The target is small ribosomal subunit protein bS16c.

Target sequence: MVKLRLKRYGRKQQNTYRIVAIDAQSRREGRALEEVGFYNLRKDQTQLDILAIVNLIREGAQPTETVYDILRKAGIFERIKANP

Starting antibody Fv (heavy chain H: and light chain L:, each numbered sequentially; unprefixed residues belong to the target): VH: QVQLQQSDAELVKPGASVKISCKASGYTFTSYSMHWVKQKPEQGLEWIGYILPYHGNAKYNEKFKGKATLTADKSSSTAYMQLNSLTSEDSAVYFCKMILKHYWGQGTTLTVSS VL: DIVMTQSQKFMSTSLGNRVSVTCKASQNARSFIAWFQQKPGQSPKTLIYSAKNRHSGVPDRFTGSGSGTDFTLTINNVQSEDLAEYFCQQYFGLPLTFGGGTKLEIK

Predicted structure:
Amino acid sequence: MVKLRLKRYGRKQQNTYRIVAIDAQSRREGRALEEVGFYNLRKDQTQLDILAIVNLIREGAQPTETVYDILRKAGIFERIKANP
Amino acid sequence: QVQLQQSDAELVKPGASVKISCKASGYTFTSYSMHWVKQKPEQGLEWIGYILPYHGNAKYNEKFKGKATLTADKSSSTAYMQLNSLTSEDSAVYFCKMILKHYWGQGTTLTVSS
Amino acid sequence: DIVMTQSQKFMSTSLGNRVSVTCKASQNARSFIAWFQQKPGQSPKTLIYSAKNRHSGVPDRFTGSGSGTDFTLTINNVQSEDLAEYFCQQYFGLPLTFGGGTKLEIK
């Protein structure tokens, strides 16, 4: 199962995150498969690879609650519904 | 400092195949999708497809299915695009591009001439 | 497909002026719009991403605005090095699509 989750970017208290895909079922468990976005919590800014995210979700990837909210605000799920 | 270094210009005959390379540096190659874009003089830009280097999975614009094949070599941090059955309509500049970070390769000019 | 239309293929201006390049999407692209500058013989360079955010190293005389279907790149205080072609691109829907380009000439 692939999960979409936040992973802290860099160091300190920069409040910046990567949005990563992780294969929890792999023997190489815990290693990120892909990085599909950046999120700056302080400025509420996102940079997303929409195509990679849509593809991963269609293949069964499960976003965490926080990532889900980021994707919902970005219109990702509306895009998926419009072109199933 | 992200860099996408593409292979040199190619001059080829109709019917041949060509393989254009895009070597990535300054970031973790396997973590980001790599996209390919075609630019013809006076006809603008067309998206060809992308590859996810970690898995080697590719997705294509319907217009380029059968024409283009995208691959990646993780050990050399290099993405490849092969173009088959070349015609004069394939003469163009081809770019590799990251969508997430919005960096472009320098372009590879392909000329198909009889 | 989301069709990106740049209605003006050519624009002419003088140094120091303000110009606006427009781009219209045939469907709601939200804010997933990028703007590129391309000079003859060169690769495109990204100016704006997410409709409004300047890419690294881009002078603040370049600004992006709009959301949904109507987008604008504004160049304030036009400089001689701004002689180029400007493209918009949507990256919300498949396939990714580009505007036809706007060539900026400086008198």

All structures and outcomes here are computed predictions about the binding interface, not measurements.

## Mutant 1

The starting design is the first parent. The prediction cannot place it reliably on the target, so H:Tyr54 in CDR-H2 has no known partner. What does H:Y54P do?

Result: The predicted effect is negative. Proline removes an aromatic ring and restricts the backbone, but the placement remains uncertain and no contact explains the decline.

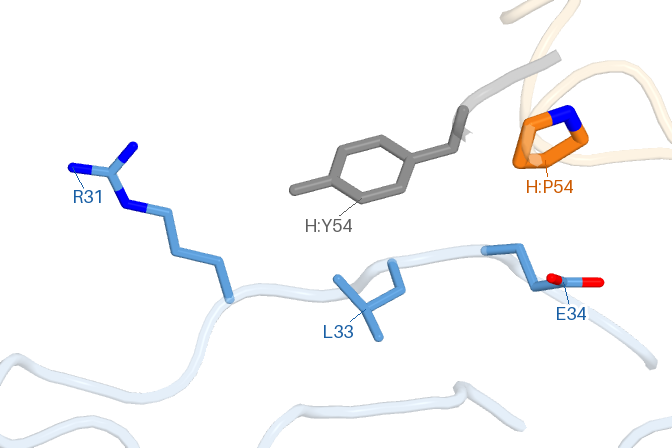
H:Y54P near target Arg31, Leu33 and Glu34, with the old side chain in gray, the new one in orange and target residues in blue. Throughout, dashed lines are the polar contacts of just the one model drawn; only those that persist from model to model count as bonds in the text.

## Mutant 2

Neither H:Thr30 nor H:Tyr32 in CDR-H1 has an established contact. How does H:T30I + H:Y32D compare with the parent?

Result: It ranks lower and finds no dependable position on the target. The added hydrophobic group and the added negative charge arrive together, so neither can be blamed individually.

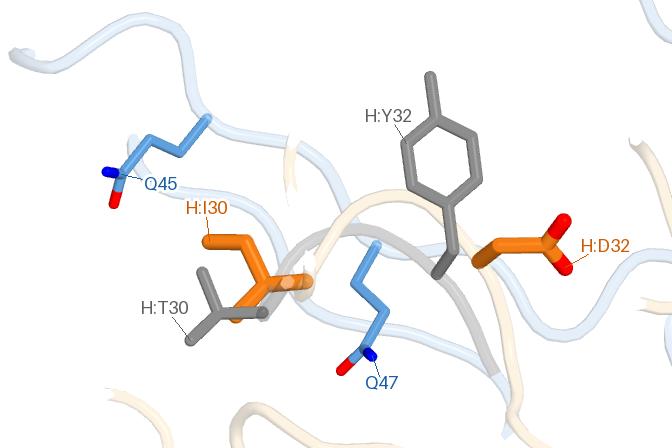
H:T30I + H:Y32D with target Gln45 and Gln47, the old binder laid onto the new pose.

## Mutant 3

H:Lys101 lies in CDR-H3, with no reliable target partner. What happens when H:K101Y trades its positive charge for an aromatic ring?

Result: The edit is expected to hurt. Tyrosine can both pack and hydrogen-bond, but it does not settle this parent on the target.

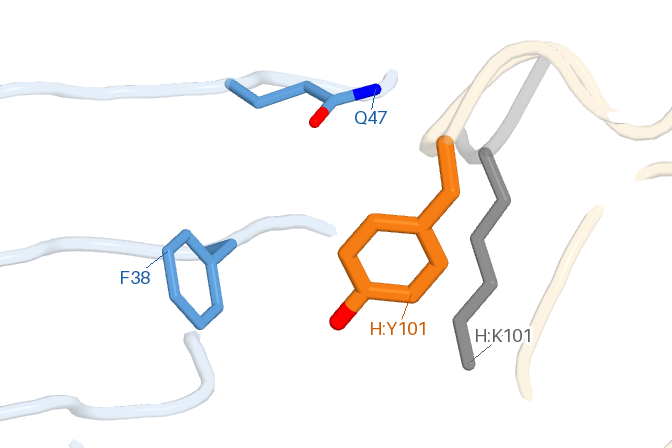
H:K101Y beside target Phe38 and Gln47.

## Mutant 4

The contacts of H:Leu100 in CDR-H3 and L:Phe92 in CDR-L3 are undetermined. What is the effect of H:L100A + L:F92R?

Result: The pair is predicted to be damaging, and the docking stays ambiguous. Both edits remove hydrophobic surface from central loops, which may leave less to bury against the target.

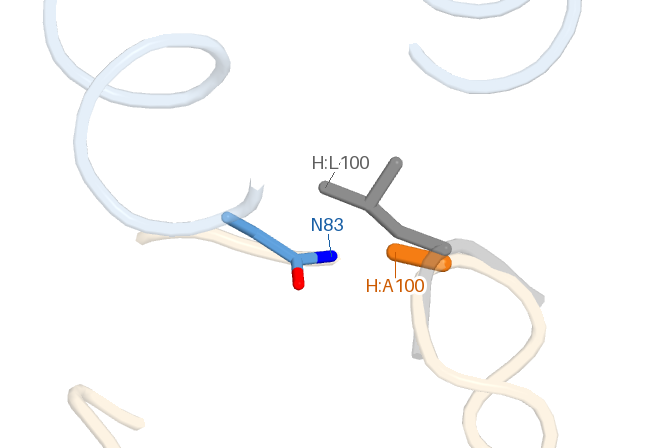
H:L100A with target Asn83, the old binder laid onto the new pose.

## Mutant 5

L:Asn53 in CDR-L2 has no defined contact. How does L:N53R, which brings a long, positively charged side chain, fare?

Result: This mutant ranks lower. Arginine could reach farther than asparagine, but without a trustworthy complex the cause is unclear.

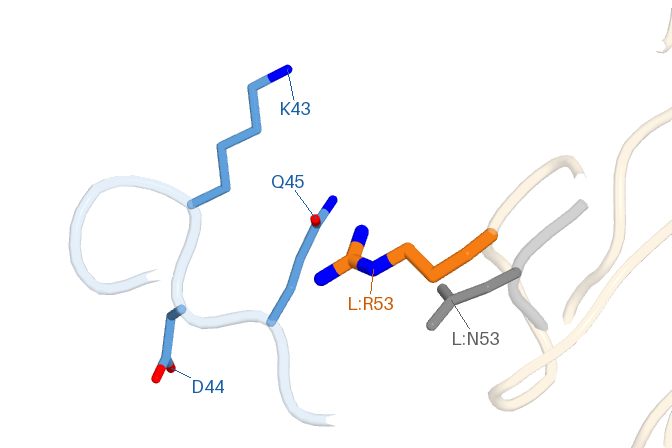
L:N53R near target Lys43, Asp44 and Gln45.

## Mutant 6

What L:Phe32 in CDR-L1 touches in the parent is unknown. What does L:F32L change?

Result: The predicted effect is negative, with the binder still unplaced. Leucine keeps the hydrophobic character, so the size or flat face of the ring may matter.

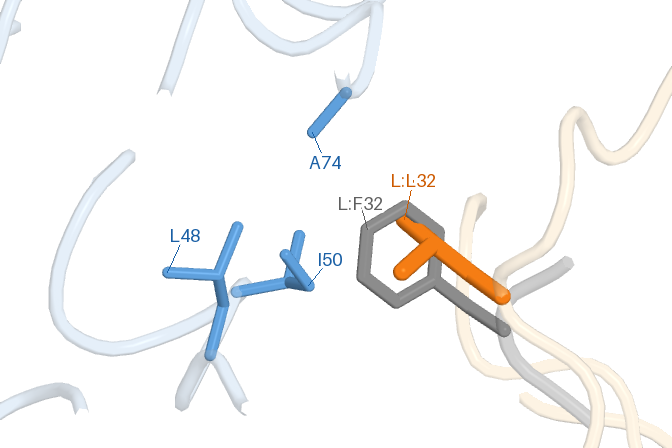
L:F32L with target Leu48, Ile50 and Ala74.

## Mutant 7

H:Leu100 and L:Tyr91 sit in the CDR3 loops, both without firm contacts. How does H:L100W + L:Y91W perform?

Result: The two tryptophans are expected to hurt, and no convincing interface forms. Their bulk may be hard to accommodate where the heavy and light loops meet.

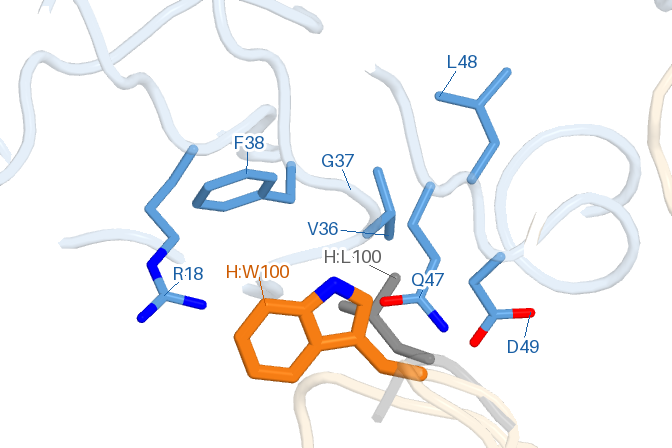
H:L100W among target Arg18, Val36, Gly37, Phe38, Gln47, Leu48 and Asp49.

## Mutant 8

L:Phe32 has no assigned partner in the parent. What follows from L:F32M, which substitutes a flexible hydrophobic chain?

Result: Methionine is predicted to be damaging and leaves the binding mode unresolved. Both non-aromatic replacements fall below phenylalanine, which suggests a preference for the ring.

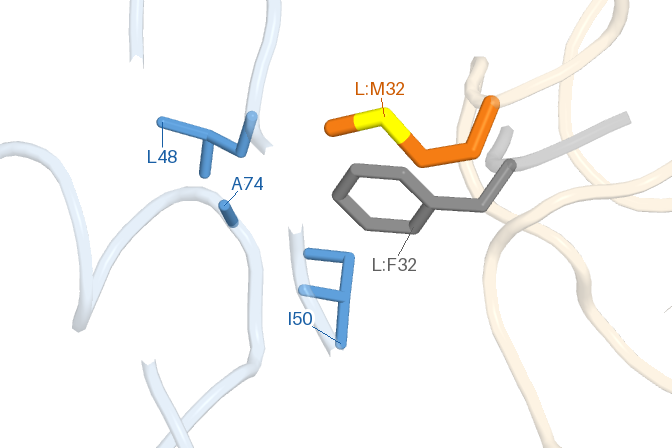
L:F32M with target Leu48, Ile50 and Ala74.

## Mutant 9

H:Tyr54 makes no contact that can be trusted. What does a positive charge, introduced by H:Y54K, do here?

Result: The mutant ranks below the parent. No reliable pose emerges to show whether lysine finds an acidic partner, so the loss goes unexplained.

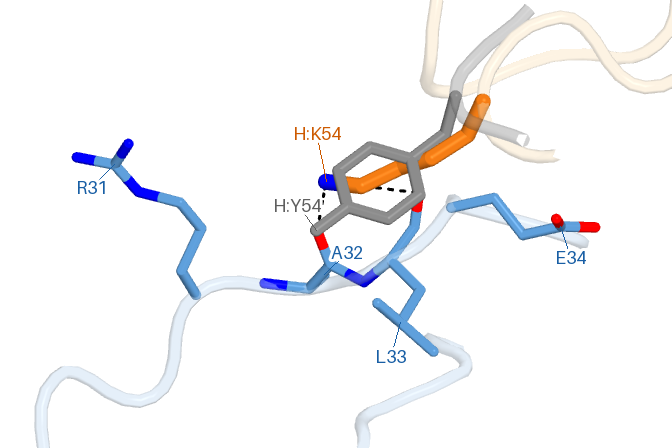
H:Y54K near target Arg31, Ala32, Leu33 and Glu34.

## Mutant 10

H:His55 in CDR-H2 and L:Phe32 both lack known partners. How does H:H55M + L:F32L compare?

Result: The predicted effect is negative, and the orientation remains uncertain. L:F32L already ranks lower alone, and adding the methionine does not rescue it.

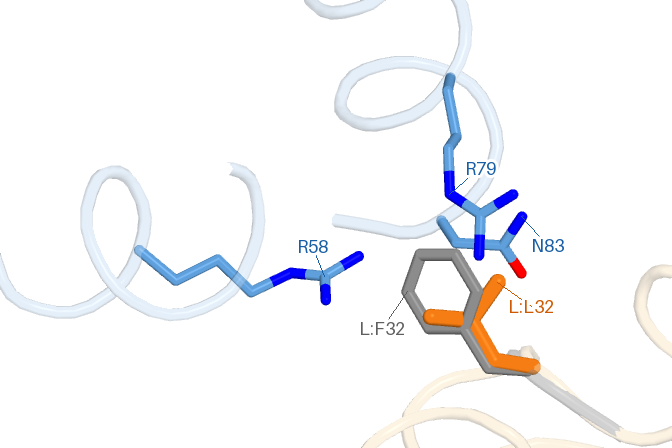
L:F32L with target Arg58, Arg79 and Asn83, the old binder laid onto the new pose.

## Mutant 11

Neither H:Leu100 nor the framework residue L:Tyr49 has a defined contact. What comes of H:L100F + L:Y49M?

Result: The combination is expected to hurt, again without a credible placement. Alanine, tryptophan and phenylalanine at H:100 all appear in lower-ranked mutants, but always with a second edit, so the case for leucine is only suggestive.

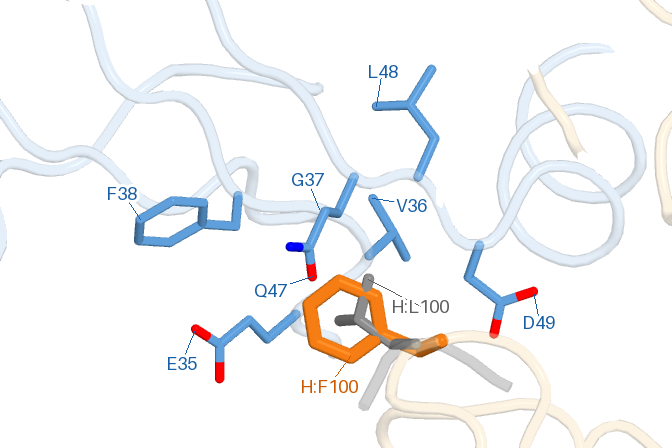
H:L100F among target Glu35, Val36, Gly37, Phe38, Gln47, Leu48 and Asp49.

## Mutant 12

H:Leu52 in CDR-H2 and H:Lys101 have no established contacts. What is the effect of H:L52N + H:K101Y?

Result: The pair ranks far higher and becomes the parent. The binder now has a well-defined position. H:Asn52 hydrogen-bonds to target Glu34, while H:Tyr101 hydrogen-bonds to Glu35 and packs against Phe38.

Two loops thus appear to anchor the same target strand. Asparagine offers an acidic side chain the hydrogen-bond donor that leucine lacks, and tyrosine suits a spot with both acidic and aromatic neighbours. Because H:K101Y alone ranks lower, the gain seems to need H:L52N. Whether the asparagine would suffice alone is untested.

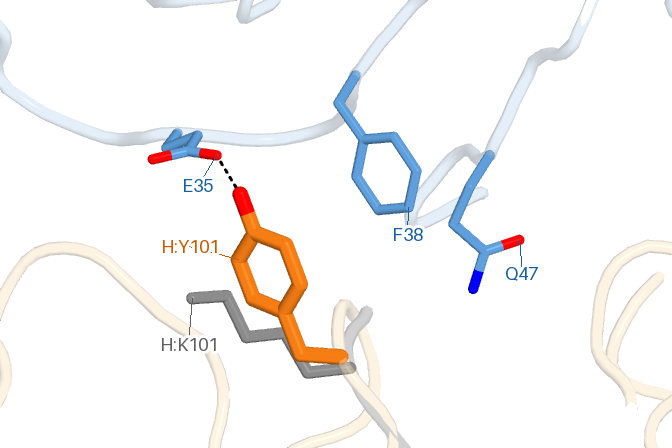
H:K101Y with target Glu35, Phe38 and Gln47.

## Mutant 13

In the new parent, H:Tyr54 rests against target Leu33. What does H:Y54R do?

Result: The predicted effect is strongly positive, and this mutant takes over as parent. H:Arg54 keeps the contact with Leu33, also packs against Glu34, and forms a salt bridge with it. Arginine's long stem probably stands in for the ring while its charged tip pairs with the acid.

Lysine at this position ranks lower, but in a parent lacking H:Asn52 and H:Tyr101. The difference could therefore reflect that background or arginine's longer reach and broader head.

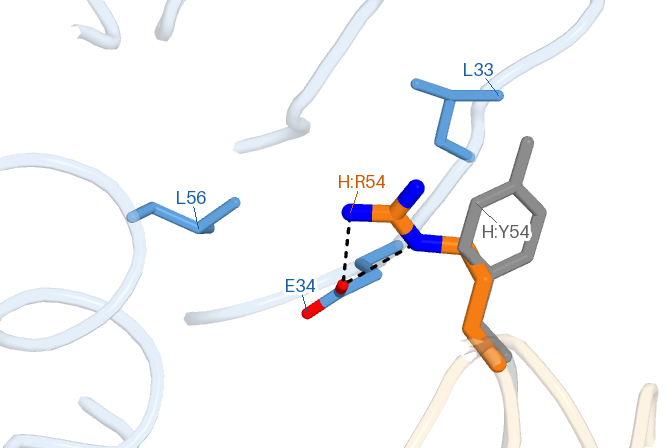
H:Y54R with target Leu33, Glu34 and Leu56.

## Mutant 14

H:Tyr101 hydrogen-bonds to target Glu35 and packs against it and Phe38. L:Phe32 lies against Leu48, Ile50 and Ala74. How does H:Y101R + L:F32L fare?

Result: It is predicted to be severely damaging, and both edits are dropped. The binder no longer has a reliable position. Arginine could in principle pair with Glu35, but the mutant gives up two rings that pack on separate parts of the target. That is a likely cause, although the share of each edit is unknown.

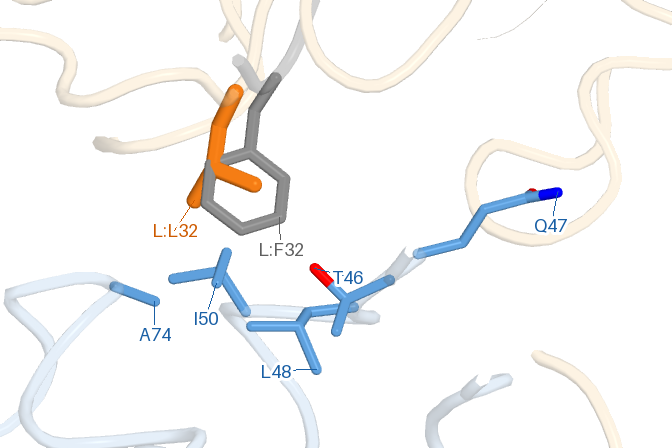
L:F32L with target Thr46, Gln47, Leu48, Ile50 and Ala74.

## Mutant 15

H:His55 only grazes target Glu59, and L:Leu94 in CDR-L3 packs against Leu51. What happens with H:H55N + L:L94E?

Result: The pair is predicted to be advantageous, and both edits pass into the parent. L:Glu94 forms a salt bridge with target Arg79, while H:Asn55 makes no persistent target contact. Leu51 loses its leucine partner but gains the framework residue H:Trp47.

The charge pair is a plausible source of the gain, particularly as Leu51 stays covered. Neither edit is tested alone, however, so the credit remains shared.

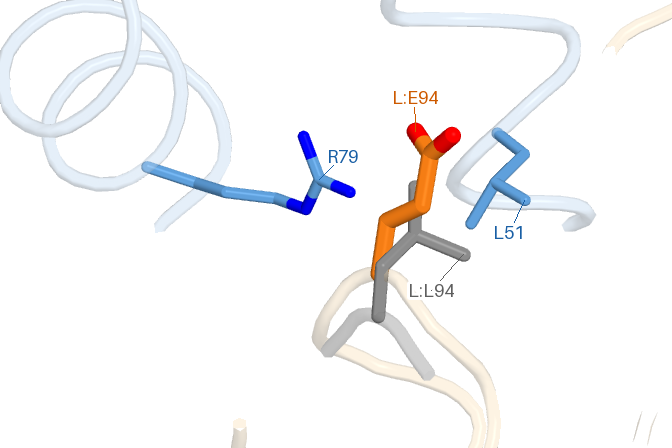
L:L94E with target Leu51 and Arg79.

## Mutant 16

H:Tyr32 packs against target Glu35 and hydrogen-bonds to it. L:Ser50 in CDR-L2 hydrogen-bonds to Gln47 and the backbone of Thr46. What does H:Y32H + L:S50T change?

Result: The pair is predicted to be tolerated, ranking about level with the parent, which is kept. Both replacements reproduce the old contacts, and H:Ser31 gains packing against Glu34. Histidine retains a ring that can hydrogen-bond and threonine retains a hydroxyl, which probably explains why so little changes.

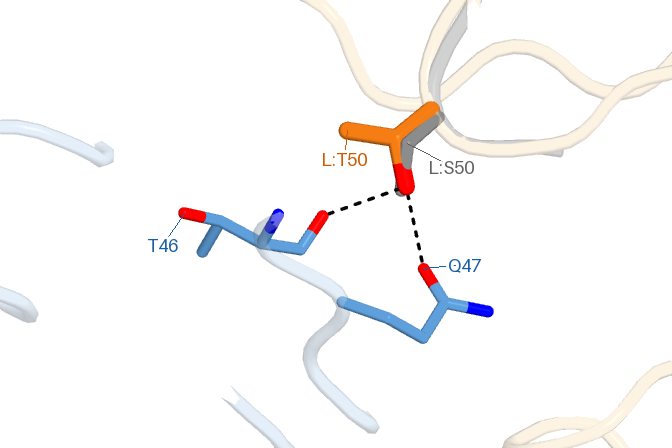
L:S50T with target Thr46 and Gln47.

## Mutant 17

H:Ser31 in CDR-H1 forms a backbone-to-backbone hydrogen bond with target Glu35, the residue that H:Tyr32 also packs against and hydrogen-bonds to. How does H:S31G + H:Y32G perform?

Result: The predicted effect is negative, so the parent stays. H:Gly31 preserves the backbone bond, but H:Gly32 hardly reaches Glu35. Elsewhere, L:Phe92 gains packing against Ile50, and the salt bridge between L:Glu94 and Arg79 disappears.

Losing the ring at H:32 probably weakens the hold on Glu35, and two adjacent glycines may also loosen the loop. The light-chain changes suggest that the effect spreads across the interface.

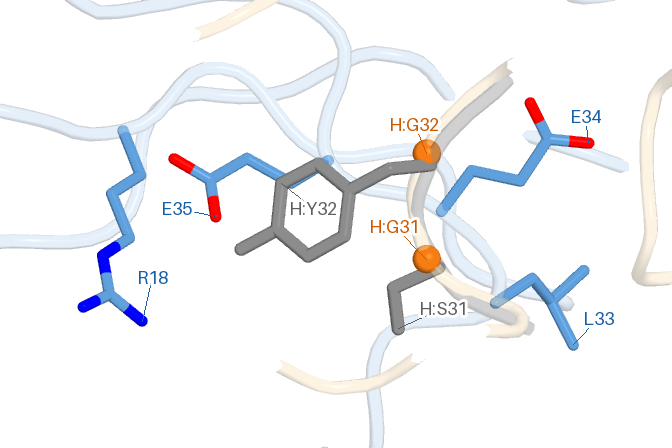
H:S31G + H:Y32G with target Arg18, Leu33, Glu34 and Glu35.

## Mutant 18

L:Gly93 in CDR-L3 makes only marginal contact with target Arg79. What does L:G93N do?

Result: The predicted effect is neutral, and the edit is not carried forward. L:Asn93 hydrogen-bonds to Arg79, and H:Lys59 gains a hydrogen bond to target Asn55. These additions do not explain the unchanged rank. Arg79 is already engaged by L:Phe92 and L:Glu94, so another partner may add little.

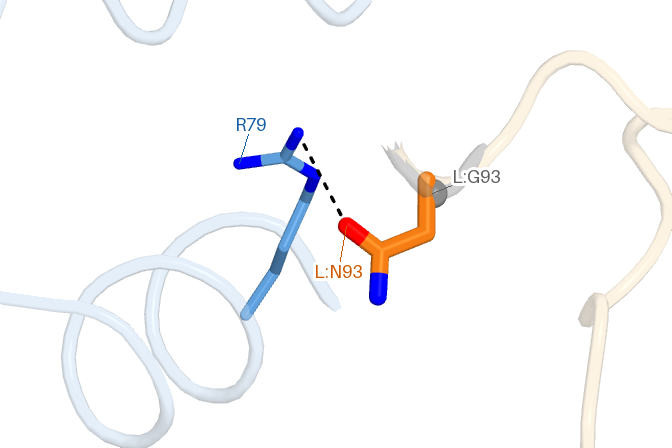
L:G93N beside target Arg79.

## The best design

Mutant 15 is the best overall. It carries H:L52N + H:Y54R + H:H55N + H:K101Y + L:L94E, ranks far higher than the start and has a confidently predicted interface.

Final sequence: VH: QVQLQQSDAELVKPGASVKISCKASGYTFTSYSMHWVKQKPEQGLEWIGYINPRNGNAKYNEKFKGKATLTADKSSSTAYMQLNSLTSEDSAVYFCKMILYHYWGQGTTLTVSS VL: DIVMTQSQKFMSTSLGNRVSVTCKASQNARSFIAWFQQKPGQSPKTLIYSAKNRHSGVPDRFTGSGSGTDFTLTINNVQSEDLAEYFCQQYFGEPLTFGGGTKLEIK

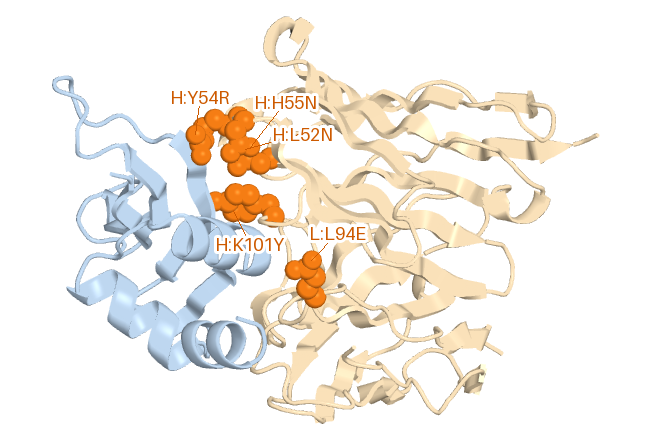
The whole final complex, with the target in pale blue, the binder in pale orange and the side chains that differ from the start as orange spheres.

## What this target wants

The predictions favor a firm hold on the target strand from Leu33 to Phe38, where both large gains add contacts. Glu34 suits a hydrogen-bond donor at H:52 and an arginine at H:54 that also covers Leu33. Glu35 takes a backbone bond from H:31 and polar rings at H:32 and H:101. Tyrosine at H:101, favored in company with H:Asn52, also reaches Phe38.

In the middle of the modelled interface, H:Leu100 lies across Glu35 to Gly37 and Gln47 to Asp49. Gln47 receives hydrogen bonds from that leucine's backbone and from H:His102, L:Ser50 and L:Tyr91. A small hydroxyl side chain suits L:50, where threonine appears tolerated alongside histidine at H:32.

Toward the target's helices, the predictions favor hydrophobic cover bordered by complementary charges. L:Phe32 packs on Leu48, Ile50 and Ala74, and L:Phe92 on Gly75 and Arg79, while H:Trp47, H:Tyr50 and L:Leu96 surround Leu51. An acid at L:94 pairs with Arg79, and L:Arg30 pairs with Glu78. H:Lys59 remains near the like-charged Arg58, a possible weakness that no mutant tests directly.

The predictions argue against replacing L:Phe32 with leucine or methionine, especially leucine combined with loss of H:Tyr101, and against stripping H:31 and H:32 to glycine. More tentatively, they disfavor shrinking or enlarging H:Leu100. Extra hydrogen bonds to an already engaged residue such as Arg79 are not expected to guarantee a better design.